# Antibody variants against the RsbU N-terminal domain-containing protein

The target is the phosphoserine phosphatase RsbU N-terminal domain-containing protein from Actinomycetes.

Target sequence, possibly a single domain: MTGLDDLTRDYRAAFLRYLPRREEAPLHHGYEIGRTAFIDGLSMLELARVHHEVFLEVLRDVSSEDLPKVATAASEFFLEVLATYDMAQRGFHERA

Starting antibody Fv, with heavy (HC) and light (LC) chains each numbered sequentially: VH: QVQLQQSGPRLVRPSQTLSLTCAISGDSVSSTSARWSWIRQSPSRGLEWLGRTSDRSEWDNDYAVSVKSRITVNPDTSRNQFTLQLNSVTPEDTALYYCAREGIDSEYGDTYIDYWGQGTLVTVSS VL: QSALTQPASVSGSPGQSITISCTGTSSNSIYMEFVSWYQQHPDKAPKVLLYELSFRPSGVSSRFSGSKSGNTASLTISGLQAEDQADYHCSSFAGVYGEVFGGGTKLTVL

A model of the two together, with the target as the first chain:
């Protein structure tokens, strides 16, 4: 089992816990996934592909009526996942 | 301890509105660690979730597709209760109705129904 | 026609372990990580046993455990006792925001 397969499984679980309820704990789990991925050297593009794959799985069952709520929750979760990458980029530019 | 006390009529005529009330003690209808729902039970359909209301940044409601055109769930913060209104009832709406609390586990953000009302058997008949 | 299918009945003897299944459809398969289980004795409201497959609320016996394999969630009751005789319901999300219950399983303790 590869590290990318493990990441995708963990991402899916946290994402599906967050989406229907939008609770703080699954959102924080999303942050920890992003932090771990950054420390392990995963590129932001690889992480984005994981997000898109998982999001597409959810979208198969979403009605047009629910799309805005689902898309908003998915965006919130993905932004949280990217927090460490954003901080690192800001720190690089400020020191440069 | 959280307790849910139901009230409302037990007989409703077809085409009329079924209205039930759930009074809350030991918690607030405005609690951010809970959501408030109605569930019914019949021999033919078993347990059936109907809808919920919850207080987030504003009141948020979710309804089952099967009743979405006919249902309203309303909070009443002044009386610490919430209500079910189901319009245009038919005999198919005859069931044992429960109000319920969906508790939110602050550590994991998980939810489940942790408190149920006593149940109200509503008969829809001429 | 529930989106969650349970056997109508199961039976077991005191001290044994039994398993109750809850199978989703292809359309709700992604929500099968979020199955909850409820116990209902006659003339009483349901009571939660497990949520999100395997988490037990405070006060629920460790004899109740849960798992999933593929599109089927399972409730396992070990050390079966006479008081376990009841109806058991699974539930999961219906779409992102709704809920659905299985048809229920009557457990008989022999």
């Amino acid at each position: 089992m590869t590290g990318l397969d493990d990441l995708t499984r963990d991402y899916r679980a946290a994402f599906l816990r967050y989406l229907p309820r939008r609770e703080e704990a699954p959102l924080h789990h999303g942050y920890e996934i992003g932090r771990t991925a950054f420390i392990d050297g995963l590129s932001m593009l690889e992480l984005a592909r994981v997000h898109h794959e998982v999001f597409l799985e959810v979208l198969r069952d979403v009605s047009s009526e629910d799309l805005p709520k689902v898309a908003t929750a998915a965006s919130e979760f993905f932004l949280e996942v990217l927090a460490t990458y954003d901080m690192a980029q800001r720190g690089f530019h400020e020191r440069a | 301890q959280v307790q849910l006390q139901q009230s409302g009529p037990r007989l409703v005529r077809p085409s009329q509105t079924l209205s039930l009330t759930c009074a809350i003690s030991g918690d607030s209808v405005s609690s951010t660690s809970a959501r408030w729902s109605w569930i019914r039970q019949s021999p033919s359909r078993g347990l059936e979730w109907l809808g919920r209301t919850s207080d987030r940044s504003e009141w948020d409601n979710d309804y089952a597709v099967s009743v979405k055109s006919r249902i309203t769930v309303n909070p009443d913060t002044s009386r610490n209760q919430f209500t079910l209104q189901l319009n245009s009832v038919t005999p198919e709406d005859t069931a044992l109705y429960y109000c319920a609390r969906e508790g939110i586990d602050s550590e994991y953000g998980d939810t489940y129904i942790d408190y149920w009302g006593q149940g109200t058997l509503v008969t829809v008949s001429s | 026609q529930s989106a969650l299918t349970q056997p109508a009945s199961v039976s077991g003897s005191p001290g044994q372990s039994i398993t109750i299944s809850c199978t989703g459809t292809s359309s709700n398969s992604i929500y099968m990580e979020f199955v909850s289980w409820y116990q209902q004795h006659p003339d009483k409201a349901p009571k939660v046993l497990l949520y999100e497959l395997s988490f037990r609320p405070s006060g629920v016996s460790s004899r109740f455990s849960g798992s999933k394999s593929g599109n089927t969630a399972s409730l396992t009751i070990s050390g079966l006792q006479a008081e376990d005789q009841a109806d058991y319901h699974c539930s999961s999300f219906a779409g992102v925001y709704g809920e659905v219950f299985g048809g229920g399983t009557k457990l008989t303790v022999l």

Every structure and effect described here comes from computational prediction, not measurement.

## LC CDR1 and HC CDR2

Is it true that LC Phe34→Leu would leave binding to the target unaffected?

Result: No, predicted binding drops sharply, and the starting design remains the baseline. LC Phe34 rests against target Leu16 and Arg17. With leucine, the antibody cannot be placed reliably on the target, so the new contacts are unknown. The flat ring may provide a surface that a smaller, branched side chain cannot.

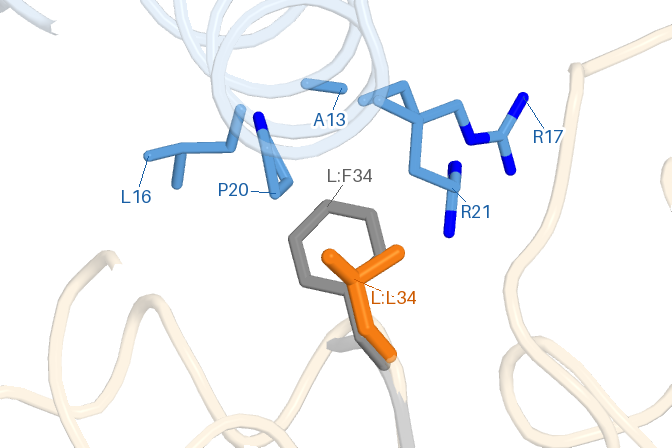
LC Phe34→Leu overlaid on the baseline pose, with the old side chain gray, the new one orange and target residues, including Leu16 and Arg17, blue. Here and below, any dashes link polar atoms that lie close in one sampled model; the text goes by what most predictions agree on, which may be fewer bonds.

Is the HC Asp60→Glu variant likely to gain or lose affinity?

Result: It is predicted to gain affinity and becomes the baseline. HC Asp60 only grazes target Lys69, and the longer glutamate has no stable partner. Elsewhere, HC Ile104, LC Ile30 and LC Tyr31 gain packing against target Arg21, Arg12 and Leu16, respectively. HC Asp62 loses its salt bridge to target Lys69, while target Val70 loses packing from LC Val96 and a backbone hydrogen bond from LC Tyr97. The benefit may be indirect, since the glutamate's own contacts do not explain it.

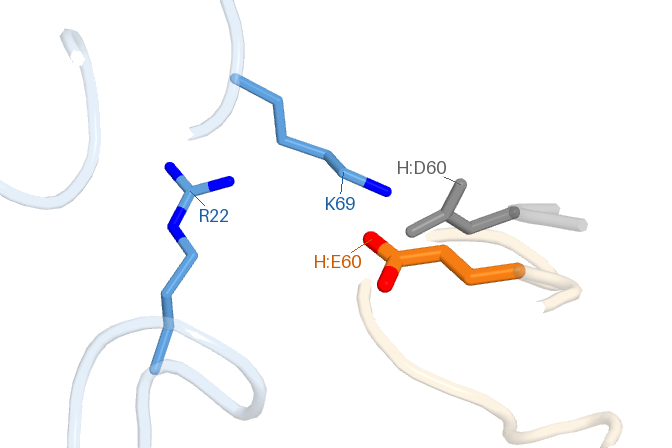
HC Asp60→Glu with target Arg22 and Lys69.

How does HC Arg56→Lys affect recognition of the target?

Result: Predicted recognition looks essentially the same, so the baseline stays. Lysine keeps the salt bridge to target Glu23 but loses arginine's hydrogen bonds to the backbone of target Arg21 and Arg22, suggesting that those bonds add little.

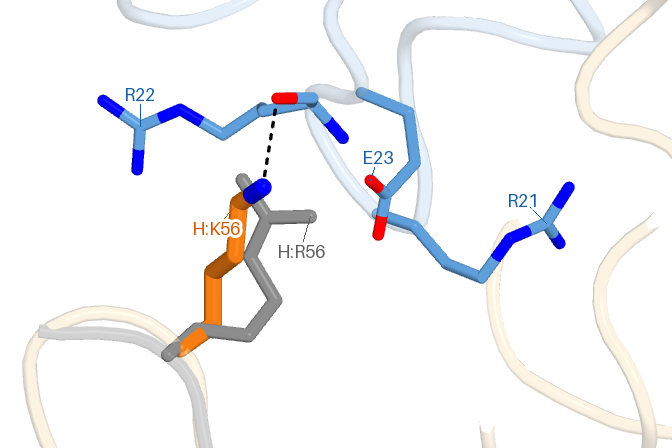
HC Arg56→Lys with target Arg21, Arg22 and Glu23.

## The CDR3 loops

Would LC Tyr97→Glu leave binding unaffected?

Result: No, binding is expected to drop, and tyrosine stays. Its ring lies against target Pro20, Asp66, Lys69 and Val70. Glutamate gives up that packing and brings a negative charge near target Asp66, both plausible costs. Other contacts shift too, including the loss of LC Tyr31 packing against target Leu16.

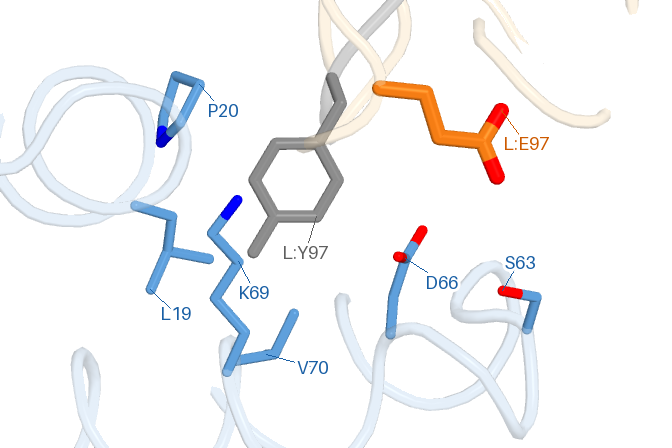
LC Tyr97→Glu with target Pro20, Asp66, Lys69 and Val70.

Should HC Ile104→Val raise or lower affinity?

Result: Likely neither; predicted affinity holds, and the baseline is unchanged. Isoleucine touches target Arg21 and Glu23, whereas valine, one carbon smaller, makes no lasting contact. That packing appears dispensable.

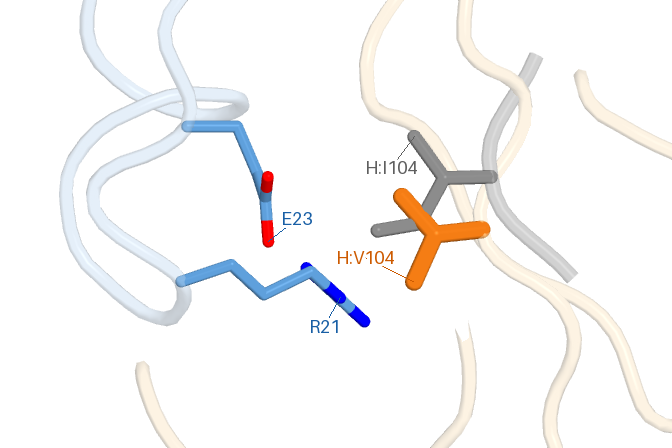
HC Ile104→Val with target Arg21 and Glu23.

What does LC Tyr97→Phe do to recognition?

Result: Modelled recognition is about the same, and the baseline keeps tyrosine. Phenylalanine covers the same target residues, Pro20, Asp66, Lys69 and Val70, so the tyrosine hydroxyl seems to contribute little.

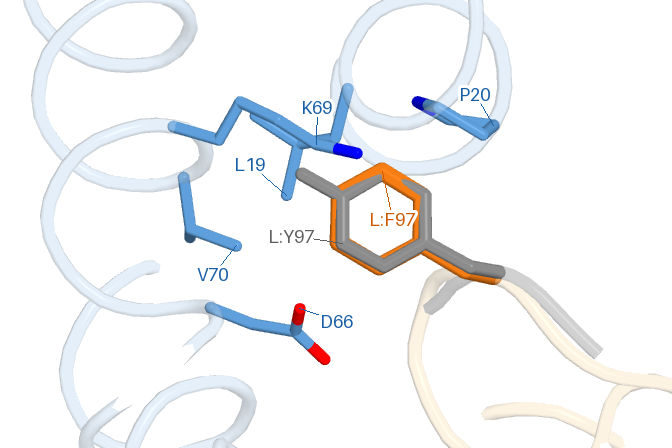
LC Tyr97→Phe with target Pro20, Asp66, Lys69 and Val70.

## The light chain against the target helices

Is it true that LC Ser27→Lys would leave binding unaffected?

Result: Yes, predicted binding is essentially unaffected, and the substitution is not kept. Serine and lysine both merely brush target Asp61, so the added positive charge yields no salt bridge. HC Asp110 also loses packing against target Arg17, at no evident cost.

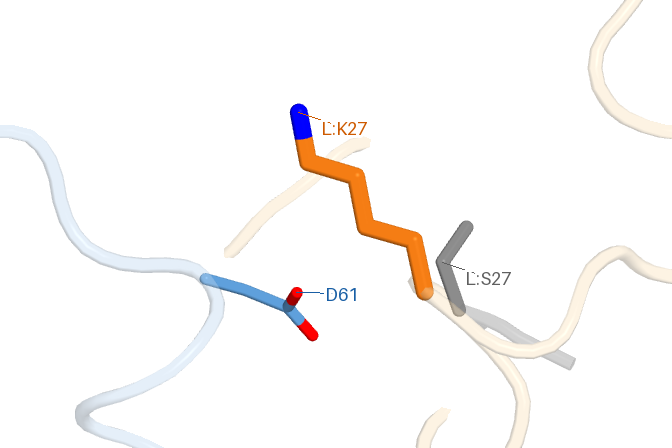
LC Ser27→Lys with target Asp61.

Is the LC Tyr97→Trp variant likely to gain or lose affinity?

Result: It is predicted to lose affinity, so the baseline stands. Tryptophan still meets target Pro20 and Asp66, adding a hydrogen bond to the latter, but loses target Lys69 and Val70. The larger ring probably fits this patch poorly, and a new salt bridge from HC Glu102 to target Arg21 does not make up the difference.

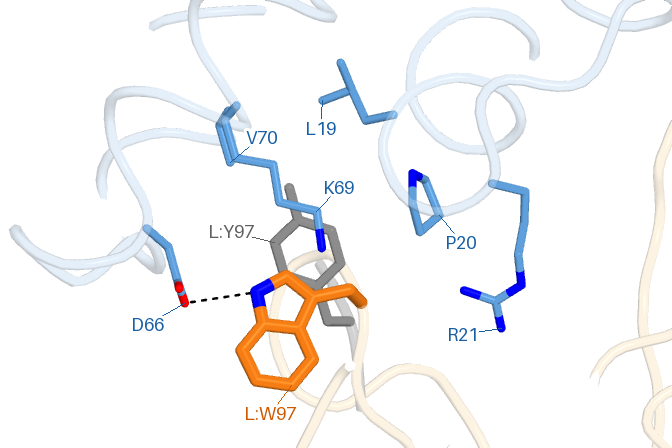
LC Tyr97→Trp with target Pro20, Asp66, Lys69 and Val70.

How does recognition respond to LC Ile30→Arg?

Result: Predicted recognition suffers greatly, and isoleucine stays. It nestles among target Arg12, Leu16, Glu57 and Val58, of which arginine retains only Glu57. Arginine forms a salt bridge with target Asp61 but also approaches the positive target Arg60. Lost hydrophobic packing, perhaps compounded by repulsion, is the likely cause.

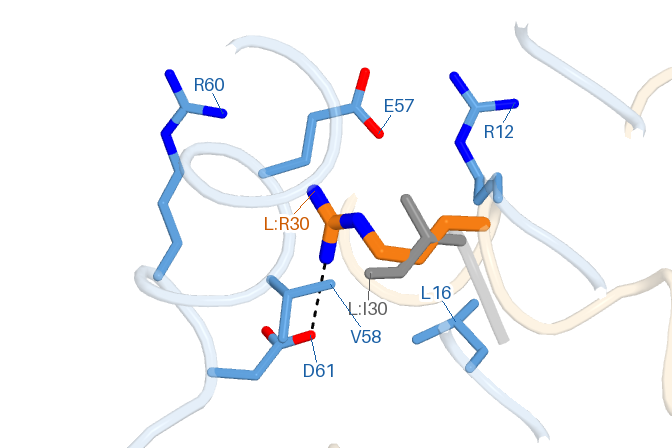
LC Ile30→Arg with target Arg12, Leu16, Glu57, Val58, Arg60 and Asp61.

Would binding be unaffected by LC Tyr97→Leu?

Result: Yes, computed binding is essentially unchanged, and the baseline again keeps tyrosine. Leucine preserves the packing against target Pro20, Asp66, Lys69 and Val70, while HC salt bridges rearrange nearby and LC Val96 loses contact with target Pro20. Covering this patch seems to matter more than having an aromatic ring.

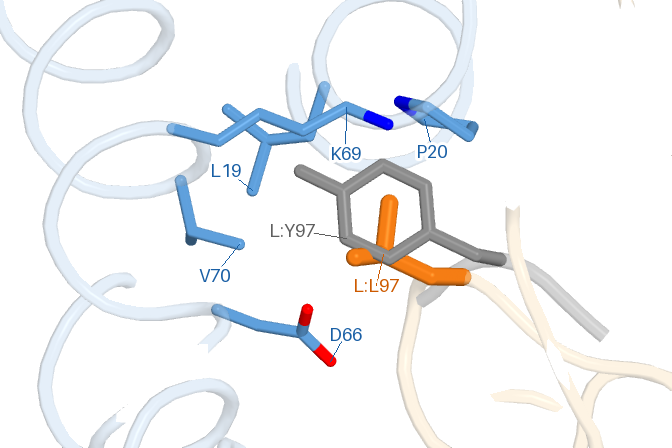
LC Tyr97→Leu with target Pro20, Asp66, Lys69 and Val70.

## Around target Leu16 to Glu23

Should LC Phe93→Arg raise or lower affinity?

Result: Affinity is expected to rise, and this variant becomes the baseline. Phenylalanine scarcely reaches target Leu16, whereas arginine hydrogen-bonds to that residue's backbone and lies against target Pro20. LC Val96 regains target Val70, though HC Asp110 and LC Phe34 lose packing against target Arg17 and Ala13, respectively. A long hydrogen-bond donor probably suits this site because it can reach the backbone carbonyl.

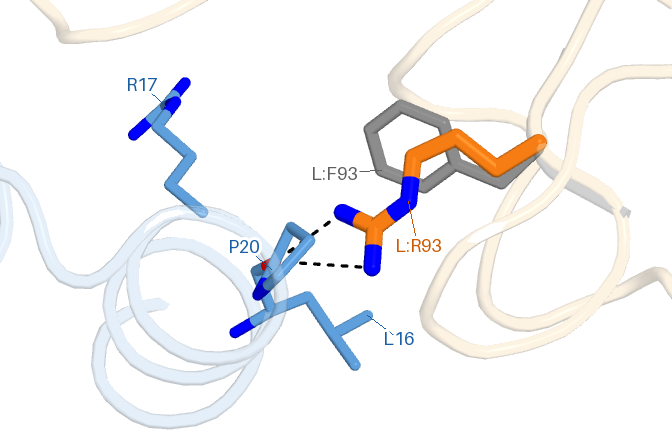
LC Phe93→Arg with target Leu16, Arg17 and Pro20.

What effect does HC Asp110→Thr have on recognition?

Result: Predicted recognition improves, and threonine joins the baseline. Aspartate forms a salt bridge with target Arg17, which threonine only skims, so the contacts do not explain the gain. One possibility is that stripping water from the aspartate costs more than its salt bridge returns.

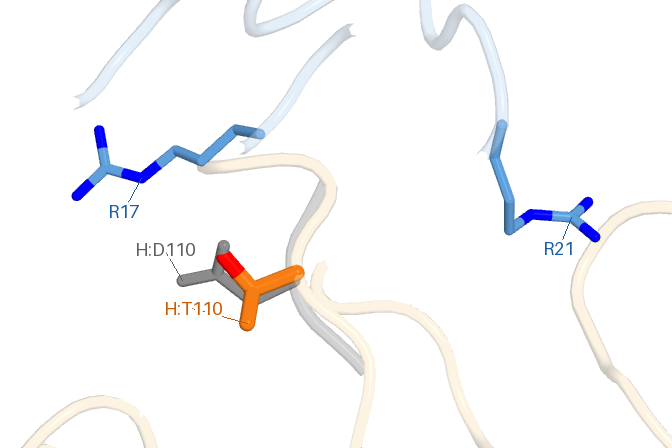
HC Asp110→Thr with target Arg17 and Arg21.

On this baseline, is it true that HC Arg56→Lys would leave binding unaffected?

Result: Yes, modelled binding is much the same, and arginine stays. This time lysine retains both the salt bridge to target Glu23 and the hydrogen bonds to the backbone of target Arg21 and Arg22. It sheds packing against target Arg21 along with a close approach to that positive charge, changes that may offset each other.

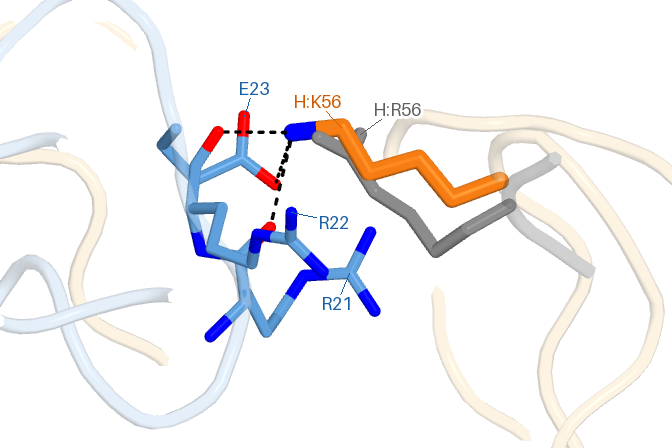
HC Arg56→Lys with target Arg21, Arg22 and Glu23.

## LC CDR1 beside target Leu16

Is the LC Ile30→Tyr variant likely to gain or lose affinity?

Result: It is predicted to lose affinity and is set aside. Tyrosine keeps isoleucine's contacts with target Arg12 and Glu57 but loses Leu16 and Val58, as arginine does. Although LC Arg93 picks up packing against target Leu16, the pattern suggests that a compact, branched side chain fits this hydrophobic spot better.

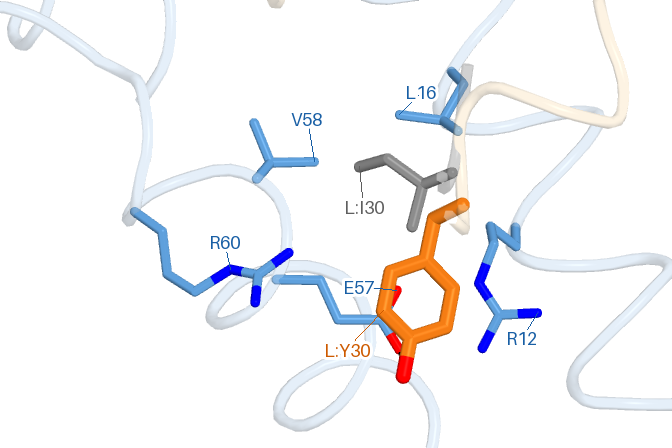
LC Ile30→Tyr with target Arg12, Leu16, Glu57 and Val58.

How does LC Phe34→Tyr affect recognition?

Result: Predicted recognition suffers, and phenylalanine stays. Tyrosine preserves the packing against target Leu16 and Arg17 and adds a hydrogen bond to the backbone of target Ala13. These contacts do not account for the loss, though burying the hydroxyl may carry a cost.

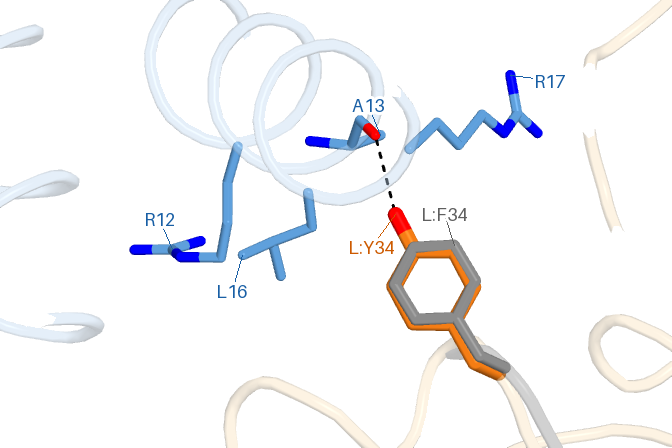
LC Phe34→Tyr with target Ala13, Leu16 and Arg17.

## The whole interface

The best design overall carries HC Asp60→Glu, LC Phe93→Arg and HC Asp110→Thr, and its predicted binding is far better than that of the starting design.

Final sequence: VH: QVQLQQSGPRLVRPSQTLSLTCAISGDSVSSTSARWSWIRQSPSRGLEWLGRTSDRSEWENDYAVSVKSRITVNPDTSRNQFTLQLNSVTPEDTALYYCAREGIDSEYGTTYIDYWGQGTLVTVSS VL: QSALTQPASVSGSPGQSITISCTGTSSNSIYMEFVSWYQQHPDKAPKVLLYELSFRPSGVSSRFSGSKSGNTASLTISGLQAEDQADYHCSSRAGVYGEVFGGGTKLTVL

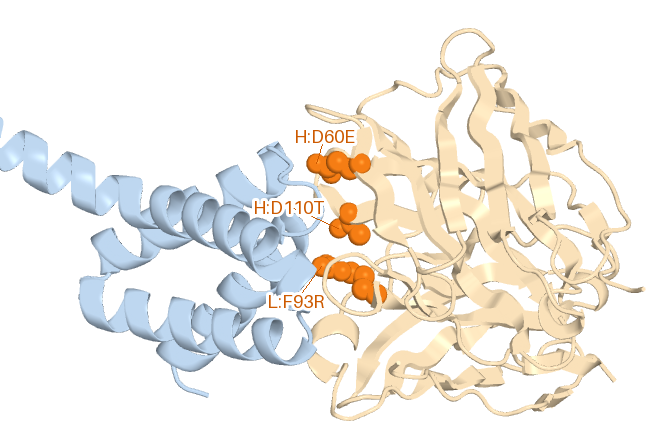
The final complex, with the target pale blue, the antibody pale orange and the substituted side chains as orange spheres.

The predictions favor a binder whose light chain covers target Leu16, Pro20, Val58 and Val70. That means isoleucine at LC 30, phenylalanine at LC 34, and tyrosine, phenylalanine or leucine at LC 97, with arginine at LC 93 to reach the target backbone. On the heavy chain, they favor glutamate at HC 60 and threonine at HC 110, for uncertain reasons. Either arginine or lysine serves at HC 56 opposite target Glu23, and HC 104 and LC 27 tolerate the substitutions tried.

The predictions argue against long or bulky replacements at LC 30, leucine or tyrosine at LC 34, and a negative charge or an oversized ring at LC 97. On this target, an added hydrogen bond or salt bridge does not appear to repay the loss of well-fitted hydrophobic packing.